Q: The target is an Hpt domain-containing protein from Oceanobacter: MSSPVHFDADSLKLLKDVMEEEFDELIGLFVADSEERLPVMKAALQQQLAGELMSQAHSFKGASGNVCAVTLSEYNRQLEDHLRSASETSQYDWPLLTRLLDEVETEYLAVRRVIDDGL

The starting binder is a nanobody, numbered sequentially rather than by an antibody scheme: DVQLVESGGGLVQPGGSLRLSCAASGDIDNIIFMGWYRQAPGKQRELVATIFMFNRIKYADSVKGRFTISRDNAKNTVYLQMNSLRPEDTAVYYCNAVIISSGGIPQKYWGQGTLVTVSS

Backbone model:
């Protein structure tokens, strides 16, 4: 299977052009936020705090989208949507939610590698 | 489309205070940052203060401790409280933002500017 697209290249180029010298700061803020957020998400999953996990996924989806990290944003959307659907029936599939959060973390690490290699 | 409208400029004596507002309106999906730049006659436009996503704030060294930036997210509005004003703060103050509109396209916007004059 081909590697997933981590960043939308065209959107990222446009973002870099409009941000100018603030681009590096924006990316640094995203990295710092992501690395503060992931442990909170893992703790929420472990404690079965579904509302907290959903809120975090919603925020991570938005933050990822703002930096054109399209696969990371999509994985957070999937996590958020499953949590929203489960909340309607109060029937949570915790093994599935664990796999979805693992996908989010794995994708974040891939995104982080691309950032480290240079955007 | 998106518009940025500044207000709050004026003439004030040294040591005085002013509060600037910048309201963003129009097709706004997300705001990456909003803030203030200023340009004095004959000088380059310089950063004053910005609020980035995640409520991270950046100030120019020349205004730290005197100026405070804040945001009302419900109104897409940022404020700049300017205290202990000095003659060197005299400039046209421009609101600046990077905003993502519908369709996911980031664009940079500038307001028309508001004049702040600090003079005896």
């Amino acid at each position: 299977m081909s590697s997933p697209v981590h960043f939308d290249a065209d959107s990222l180029k446009l973002l870099k052009d409009v941000m100018e010298e603030e681009f590096d700061e924006l990316i640094g803020l995203f990295v710092a936020d992501s690395e503060e957020r992931l442990p909170v998400m893992k703790a929420a999953l472990q404690q079965q705090l579904a509302g907290e996990l959903m809120s975090q996924a919603h925020s991570f989806k938005g933050a990822s989208g703002n930096v054109c990290a399209v696969t990371l944003s999509e994985y957070n959307r999937q996590l958020e949507d499953h949590l929203r659907s489960a909340s309607e029936t109060s029937q949570y599939d915790w093994p599935l939610l664990t796999r979805l959060l693992d996908e989010v973390e794995t994708e974040y690490l891939a995104v982080r590698r691309v950032i480290d290699d240079g955007l | 489309d998106v518009q940025l409208v500044e207000s709050g400029g004026g003439l004030v004596q040294p040591g005085g205070s002013l509060r600037l507002s910048c309201a963003a309106s129009g097709d706004i999906d997300n705001i990456i940052f909003m803030g203030w730049y200023r340009q004095a006659p004959g000088k380059q436009r310089e950063l004053v203060a910005t609020i980035f996503m995640f409520n991270r704030i950046k100030y120019a060294d020349s205004v730290k401790g005197r100026f405070t930036i804040s945001r009302d997210n419900a109104k897409n509005t940022v404020y700049l409280q300017m205290n202990s004003l000095r003659p060197e703060d005299t400039a046209v103050y421009y609101c600046n933002a990077v905003i993502i509109s519908s369709g996911g396209i980031p664009q940079k916007y500038w307001g028309q500017g508001t004049l702040v004059t600090v003079s005896s």

How does it sit?

A: All structures and binding outcomes here are computer predictions, not measurements. The binder lies across a mostly helical face. CDR1 reaches target M19, L26 and N66, while CDR2 covers a largely nonpolar patch around L29 and A63, beside acidic E22 and E25. CDR3 extends over L14, L15 and V18 to E20.

Q: What is the predicted verdict on F52R: a help, a hindrance or neither?

A: Neither. In CDR2, phenylalanine rests against target E22, E25 and L29, whereas arginine forms salt bridges with the two glutamates. The charge pairing may just offset the lost packing. The starting design remains the current lead.

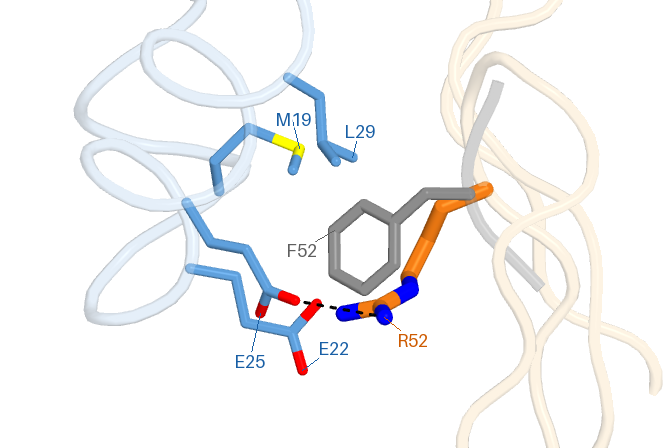
F52R near target M19, E22, E25 and L29, with the old side chain gray, the new one orange and target residues blue. Only one of the repeated predictions is pictured each time, with dashes for its possible hydrogen bonds; the description keeps to bonds found in a majority of the models.

Q: If the binder carries F33K, is binding expected to strengthen?

A: Yes. This CDR1 position exchanges contact with target M19 for a salt bridge to E22. A flexible, positive side chain apparently suits this acidic edge better than a ring. This candidate becomes the current lead.

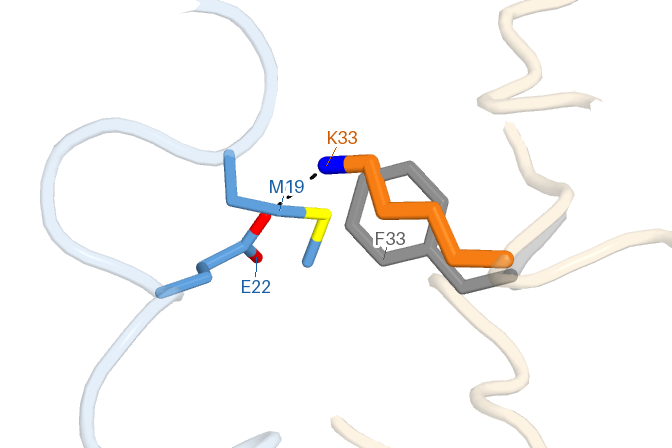
F33K beside target M19 and E22.

Q: Identify the impact of M53L+F54L on predicted binding.

A: It decreases. In CDR2, L53 keeps target L26 and N66 but loses A63. F54 spans target L29, F30, D33 and A63, while leucine reaches only L29. The pair probably fills the patch less well, though the cost cannot be divided between them. Both are dropped.

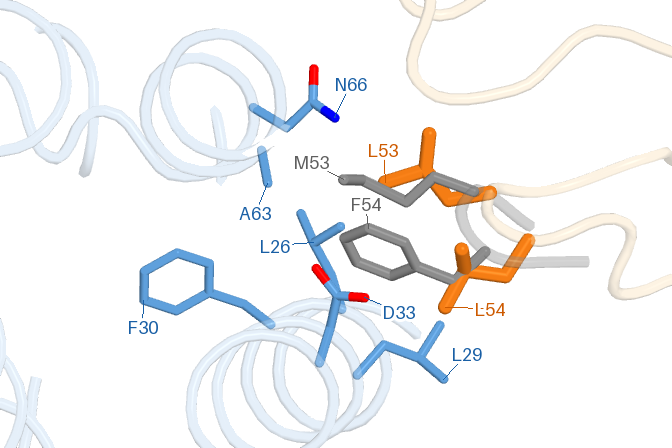
M53L+F54L among target L26, L29, F30, D33, A63 and N66.

Q: Is K108F predicted to help or hinder?

A: It hinders greatly and is discarded. This CDR3 lysine touches target V18, hydrogen-bonds to its backbone and forms a salt bridge with E20. Phenylalanine retains only the V18 packing. Losing the polar interactions, accommodating a bulky ring, or both could be responsible.

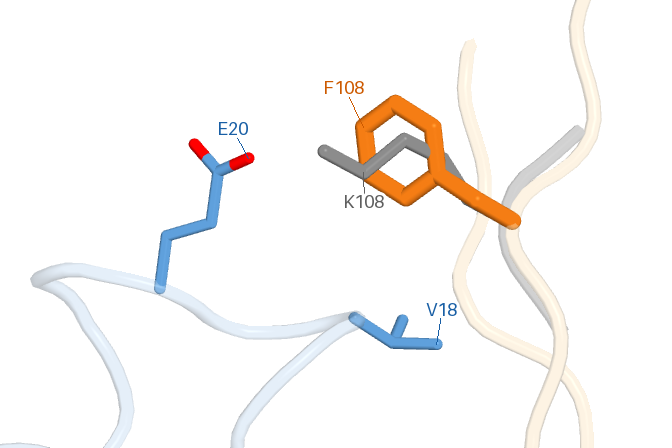
K108F beside target V18 and E20.

Q: Would K33I+K58R strengthen modelled binding?

A: No, it weakens, so both lysines stay. Isoleucine touches target M19 but gives up the E22 salt bridge, while R58 in CDR2 preserves the bridges to E22 and E25. Position 33 is the likelier cause, though neither change is isolated.

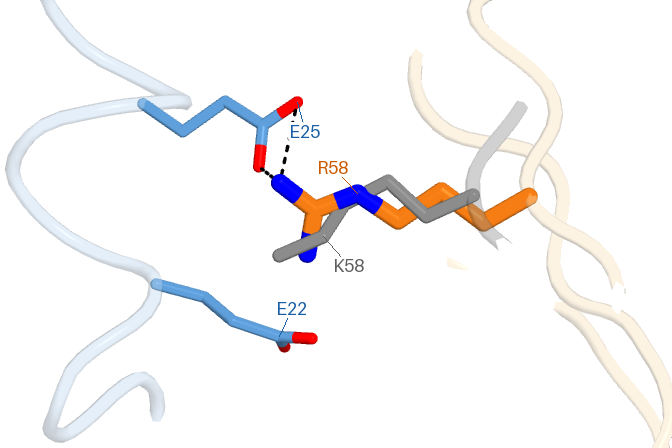
K58R with target E22 and E25.

Q: How does F52L+Q107G affect predicted binding strength?

A: It increases, making this the current lead. Position 52 shifts from target M19 and E22 to E25 and L29, where leucine may fit better. Position 107 in CDR3 only grazes target V18 either way, but binder G104 and P106 gain contact with target S11. Glycine might let the loop settle, so either change could contribute.

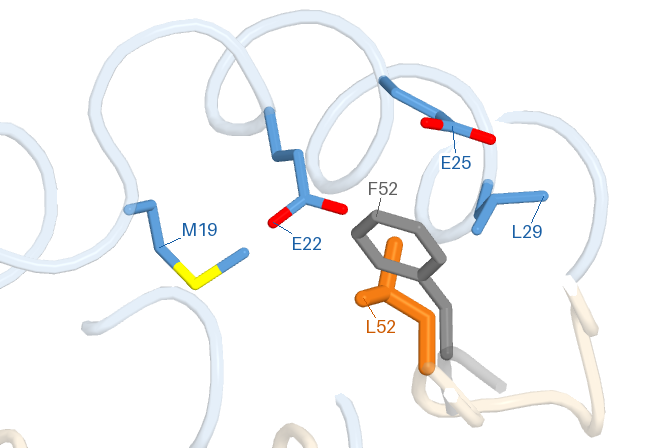
F52L among target M19, E22, E25 and L29.

Q: What is the computed verdict on R56K+I100M?

A: A help, and both are carried forward. In CDR2, K56 keeps contact with target L29 but loses arginine's salt bridge to E25. In CDR3, methionine lies against target N66, which isoleucine scarcely reaches. Its longer, flexible chain may explain the gain, but the two changes are not separated.

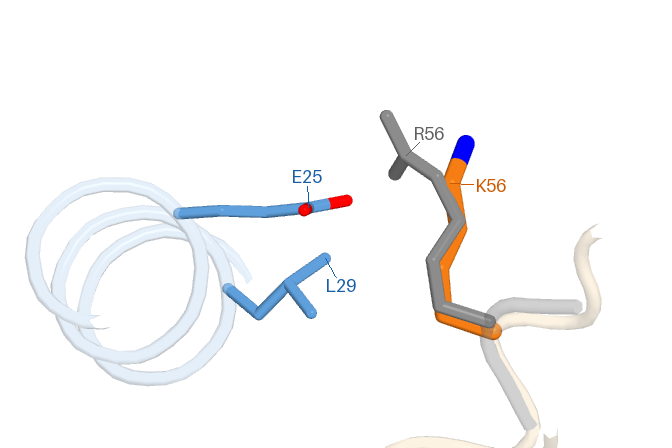
R56K near target E25 and L29.

Q: With N30G, is binding expected to get stronger?

A: Yes, and this becomes the current lead. Position 30 in CDR1 loses most of its contact with target N66, but the backbone of neighboring I31 gains a hydrogen bond to that residue. Removing the side chain plausibly lets the main chain approach.

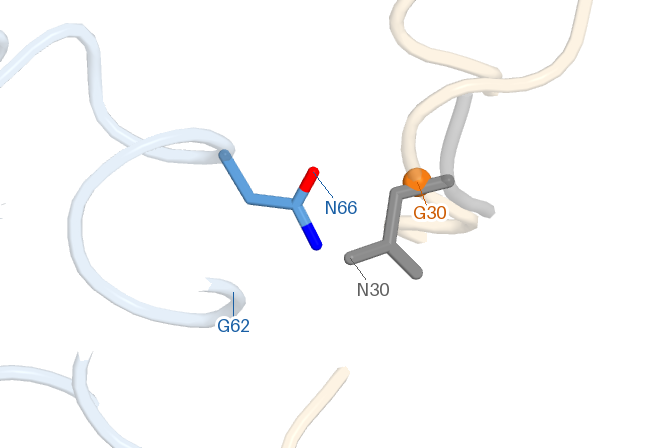
N30G near target G62 and N66.

Q: Identify the predicted effect of P106G.

A: Binding is essentially unaffected, and proline stays. Its ring in CDR3 sits against target L14 and L15, while glycine merely brushes L14 and V18. That packing seems to contribute little.

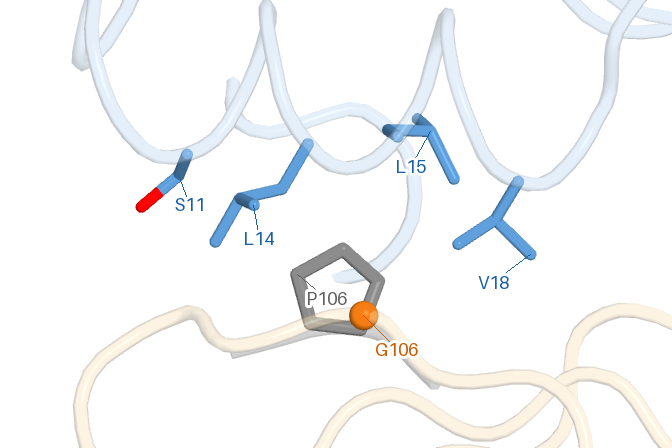
P106G near target S11, L14, L15 and V18.

Q: Is G104H a predicted help, hindrance or neither?

A: Neither, so it is not kept. This CDR3 position retains its backbone hydrogen bond to target S11, which needs no particular side chain. Histidine adds contact with target V70 without evident benefit.

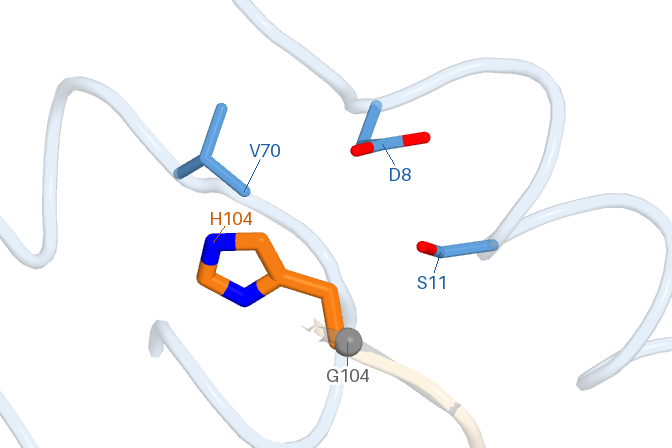
G104H near target D8, S11 and V70.

Q: Would I105K tighten modelled binding?

A: No, it stays about the same, and isoleucine remains. It only skims target L14 from CDR3, and lysine finds no lasting partner, so little appears to be at stake.

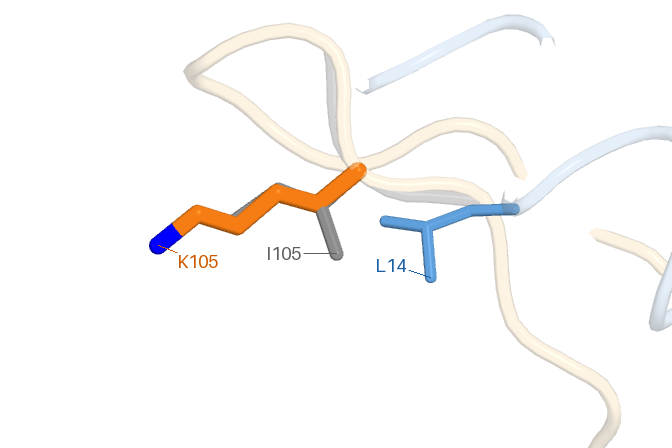
I105K near target L14.

Q: What does G30D+F54E do to predicted affinity?

A: It decreases, and both are rejected. Binder D30 hydrogen-bonds to target N66, but the I31 backbone bond disappears. E54 loses the ring's whole footprint, and a negative charge probably suits neither the nonpolar patch nor target D33. Either change could hurt.

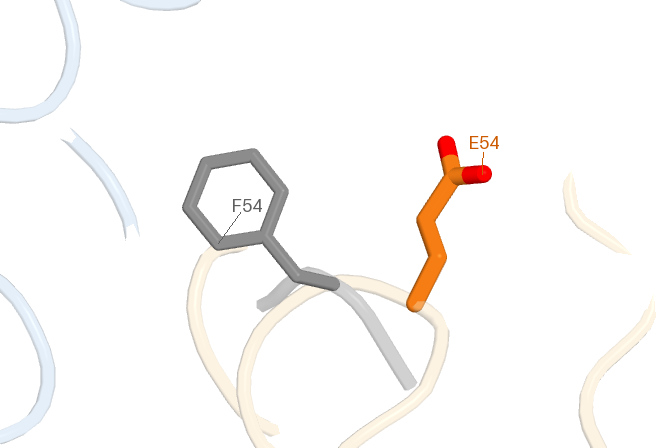
F54E, with the old binder laid onto the new pose and no target residue close enough to draw.

Q: What is the predicted verdict on F54T+G104R?

A: A hindrance, leaving the current lead unchanged. Small threonine reaches only target L29, and binder I32 and L52 also lose contacts. R104 keeps the backbone bond to target S11 and adds contact with D8 and V70. The missing ring is the likelier problem.

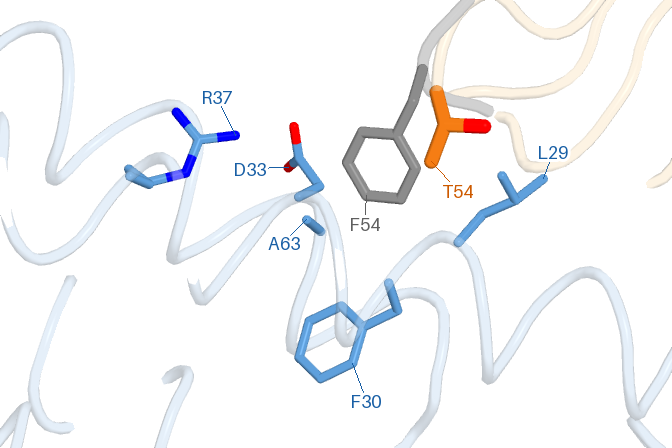
F54T near target L29, F30, D33, R37 and A63.

Q: If the binder carries G104L, should binding improve in the model?

A: No, it stays about the same, so glycine remains. Leucine touches target D8 and V70 and preserves the S11 bond, while binder I31 loses its bond to target N66. Extra bulk again brings no net gain.

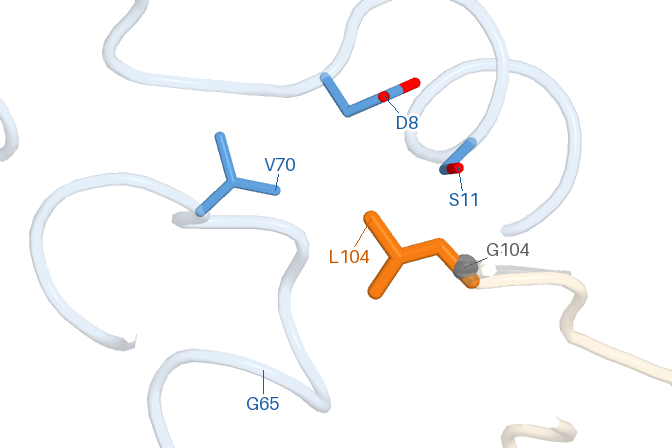
G104L among target D8, S11, G65 and V70.

Q: Identify the impact of K108I on computed binding.

A: It is about unchanged, and lysine is retained. Isoleucine keeps contact with target V18 but loses the hydrogen bond to its backbone, so that bond seems dispensable. In the current lead, K108 already lacks the E20 salt bridge. That difference, or isoleucine's smaller size, may explain the contrast with K108F.

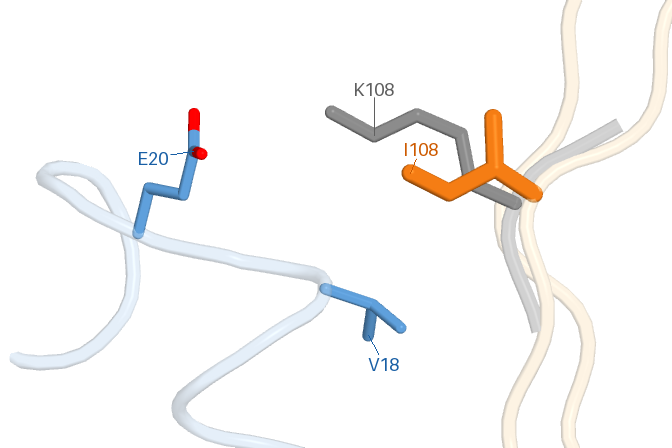
K108I beside target V18 and E20.

Q: Is G104R alone predicted to help or hinder?

A: Neither, and it is left out. Arginine keeps the bond to target S11, touches V70 and forms a salt bridge with D8, all without apparent reward. This points to F54T as the cause of the earlier pair's decline.

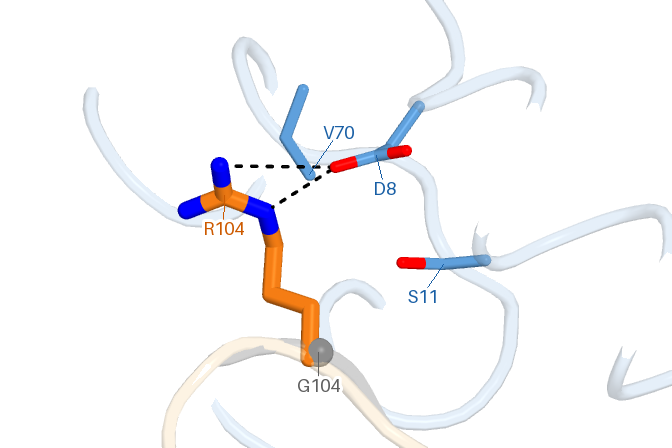
G104R near target D8, S11 and V70.

Q: Would F54N+V98N make predicted binding stronger?

A: No, it weakens, and neither is kept. N54 hydrogen-bonds to the backbone of target L29 and touches D33, but loses F30 and A63. In CDR3, N98 adds target V18 to valine's M19 contact. Both put polar amides against largely nonpolar surfaces, which is probably unfavorable.

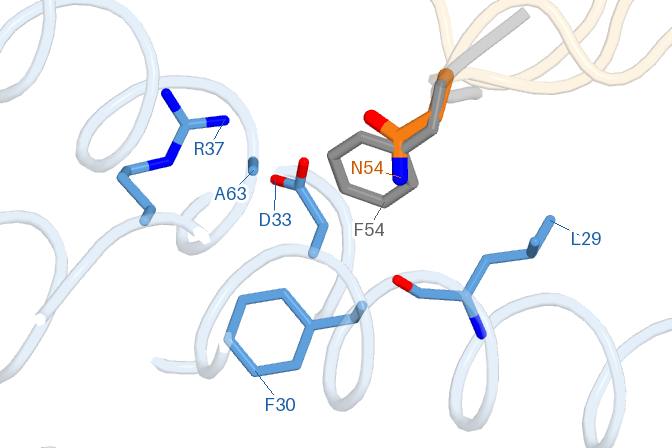
F54N near target L29, F30, D33, R37 and A63.

Q: How does I32T+F54A affect expected binding strength?

A: It decreases, so the current lead stands. In CDR1, T32 keeps target L26 and hydrogen-bonds to the N66 backbone, but loses M19. A54 makes no persistent contact. The new bond apparently cannot replace the lost hydrophobic coverage.

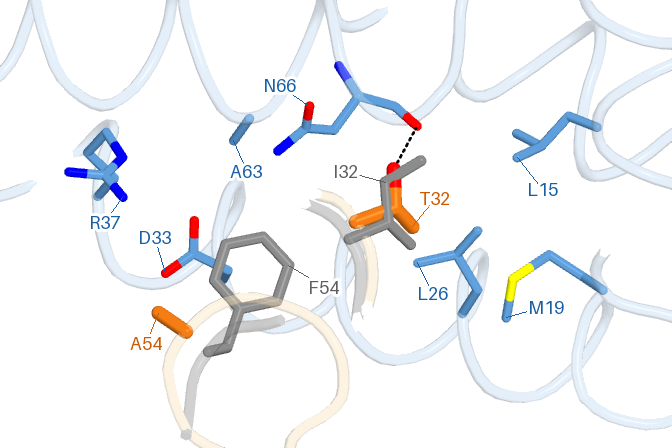
I32T+F54A among target L15, M19, L26, D33, R37, A63 and N66.

Q: What is the predicted verdict on N55D+K56Y?

A: Neither help nor hindrance, so it is not adopted. Position 55 in CDR2 stays clear of the target. Y56 keeps target L29 and adds packing and a hydrogen bond with E25, but binder L52 loses E25 and L26. The gains and losses may cancel.

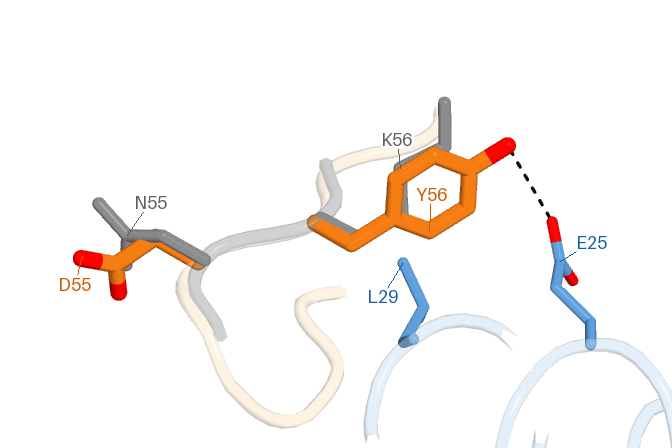
N55D+K56Y near target E25 and L29.

Q: Which candidate is best overall?

A: The one carrying N30G+F33K+F52L+R56K+I100M+Q107G. It is predicted to bind far better than the start, with a confidently modelled interface.

Its sequence is: DVQLVESGGGLVQPGGSLRLSCAASGDIDGIIKMGWYRQAPGKQRELVATILMFNKIKYADSVKGRFTISRDNAKNTVYLQMNSLRPEDTAVYYCNAVIMSSGGIPGKYWGQGTLVTVSS

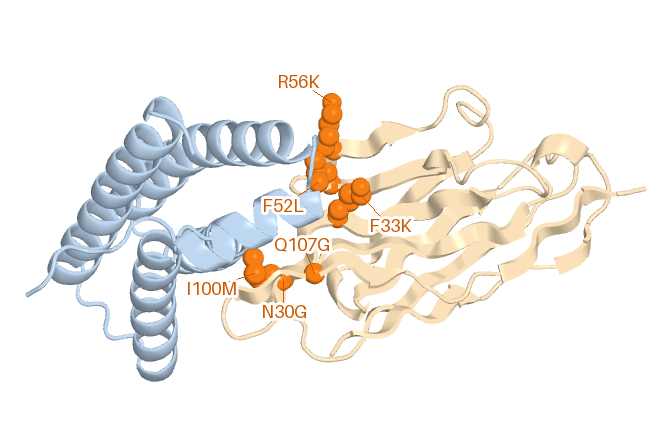
The final complex, with the target pale blue, the binder pale orange and side chains that differ from the start as orange spheres.

Q: What does this target want from a binder?

A: The predictions favor a hydrophobic center, with binder I32, L52, M53 and F54 covering the patch around target M19, L26, L29, F30 and A63. Keep the large ring at 54: every candidate replacing it has weaker predicted binding, although each also carries another change.

At the edge, the predictions favor positive side chains at binder 33 and 58, facing target E22 and E25. Near target N66, they favor glycine at 30, apparently making room for a backbone bond. M100 and G107 belong to favorable pairs, without individual proof.

Avoid small or polar replacements in the center, and phenylalanine at 108. Binder positions 104 to 106 tolerate the changes tried, but extra contacts there, even a salt bridge, bring no predicted gain.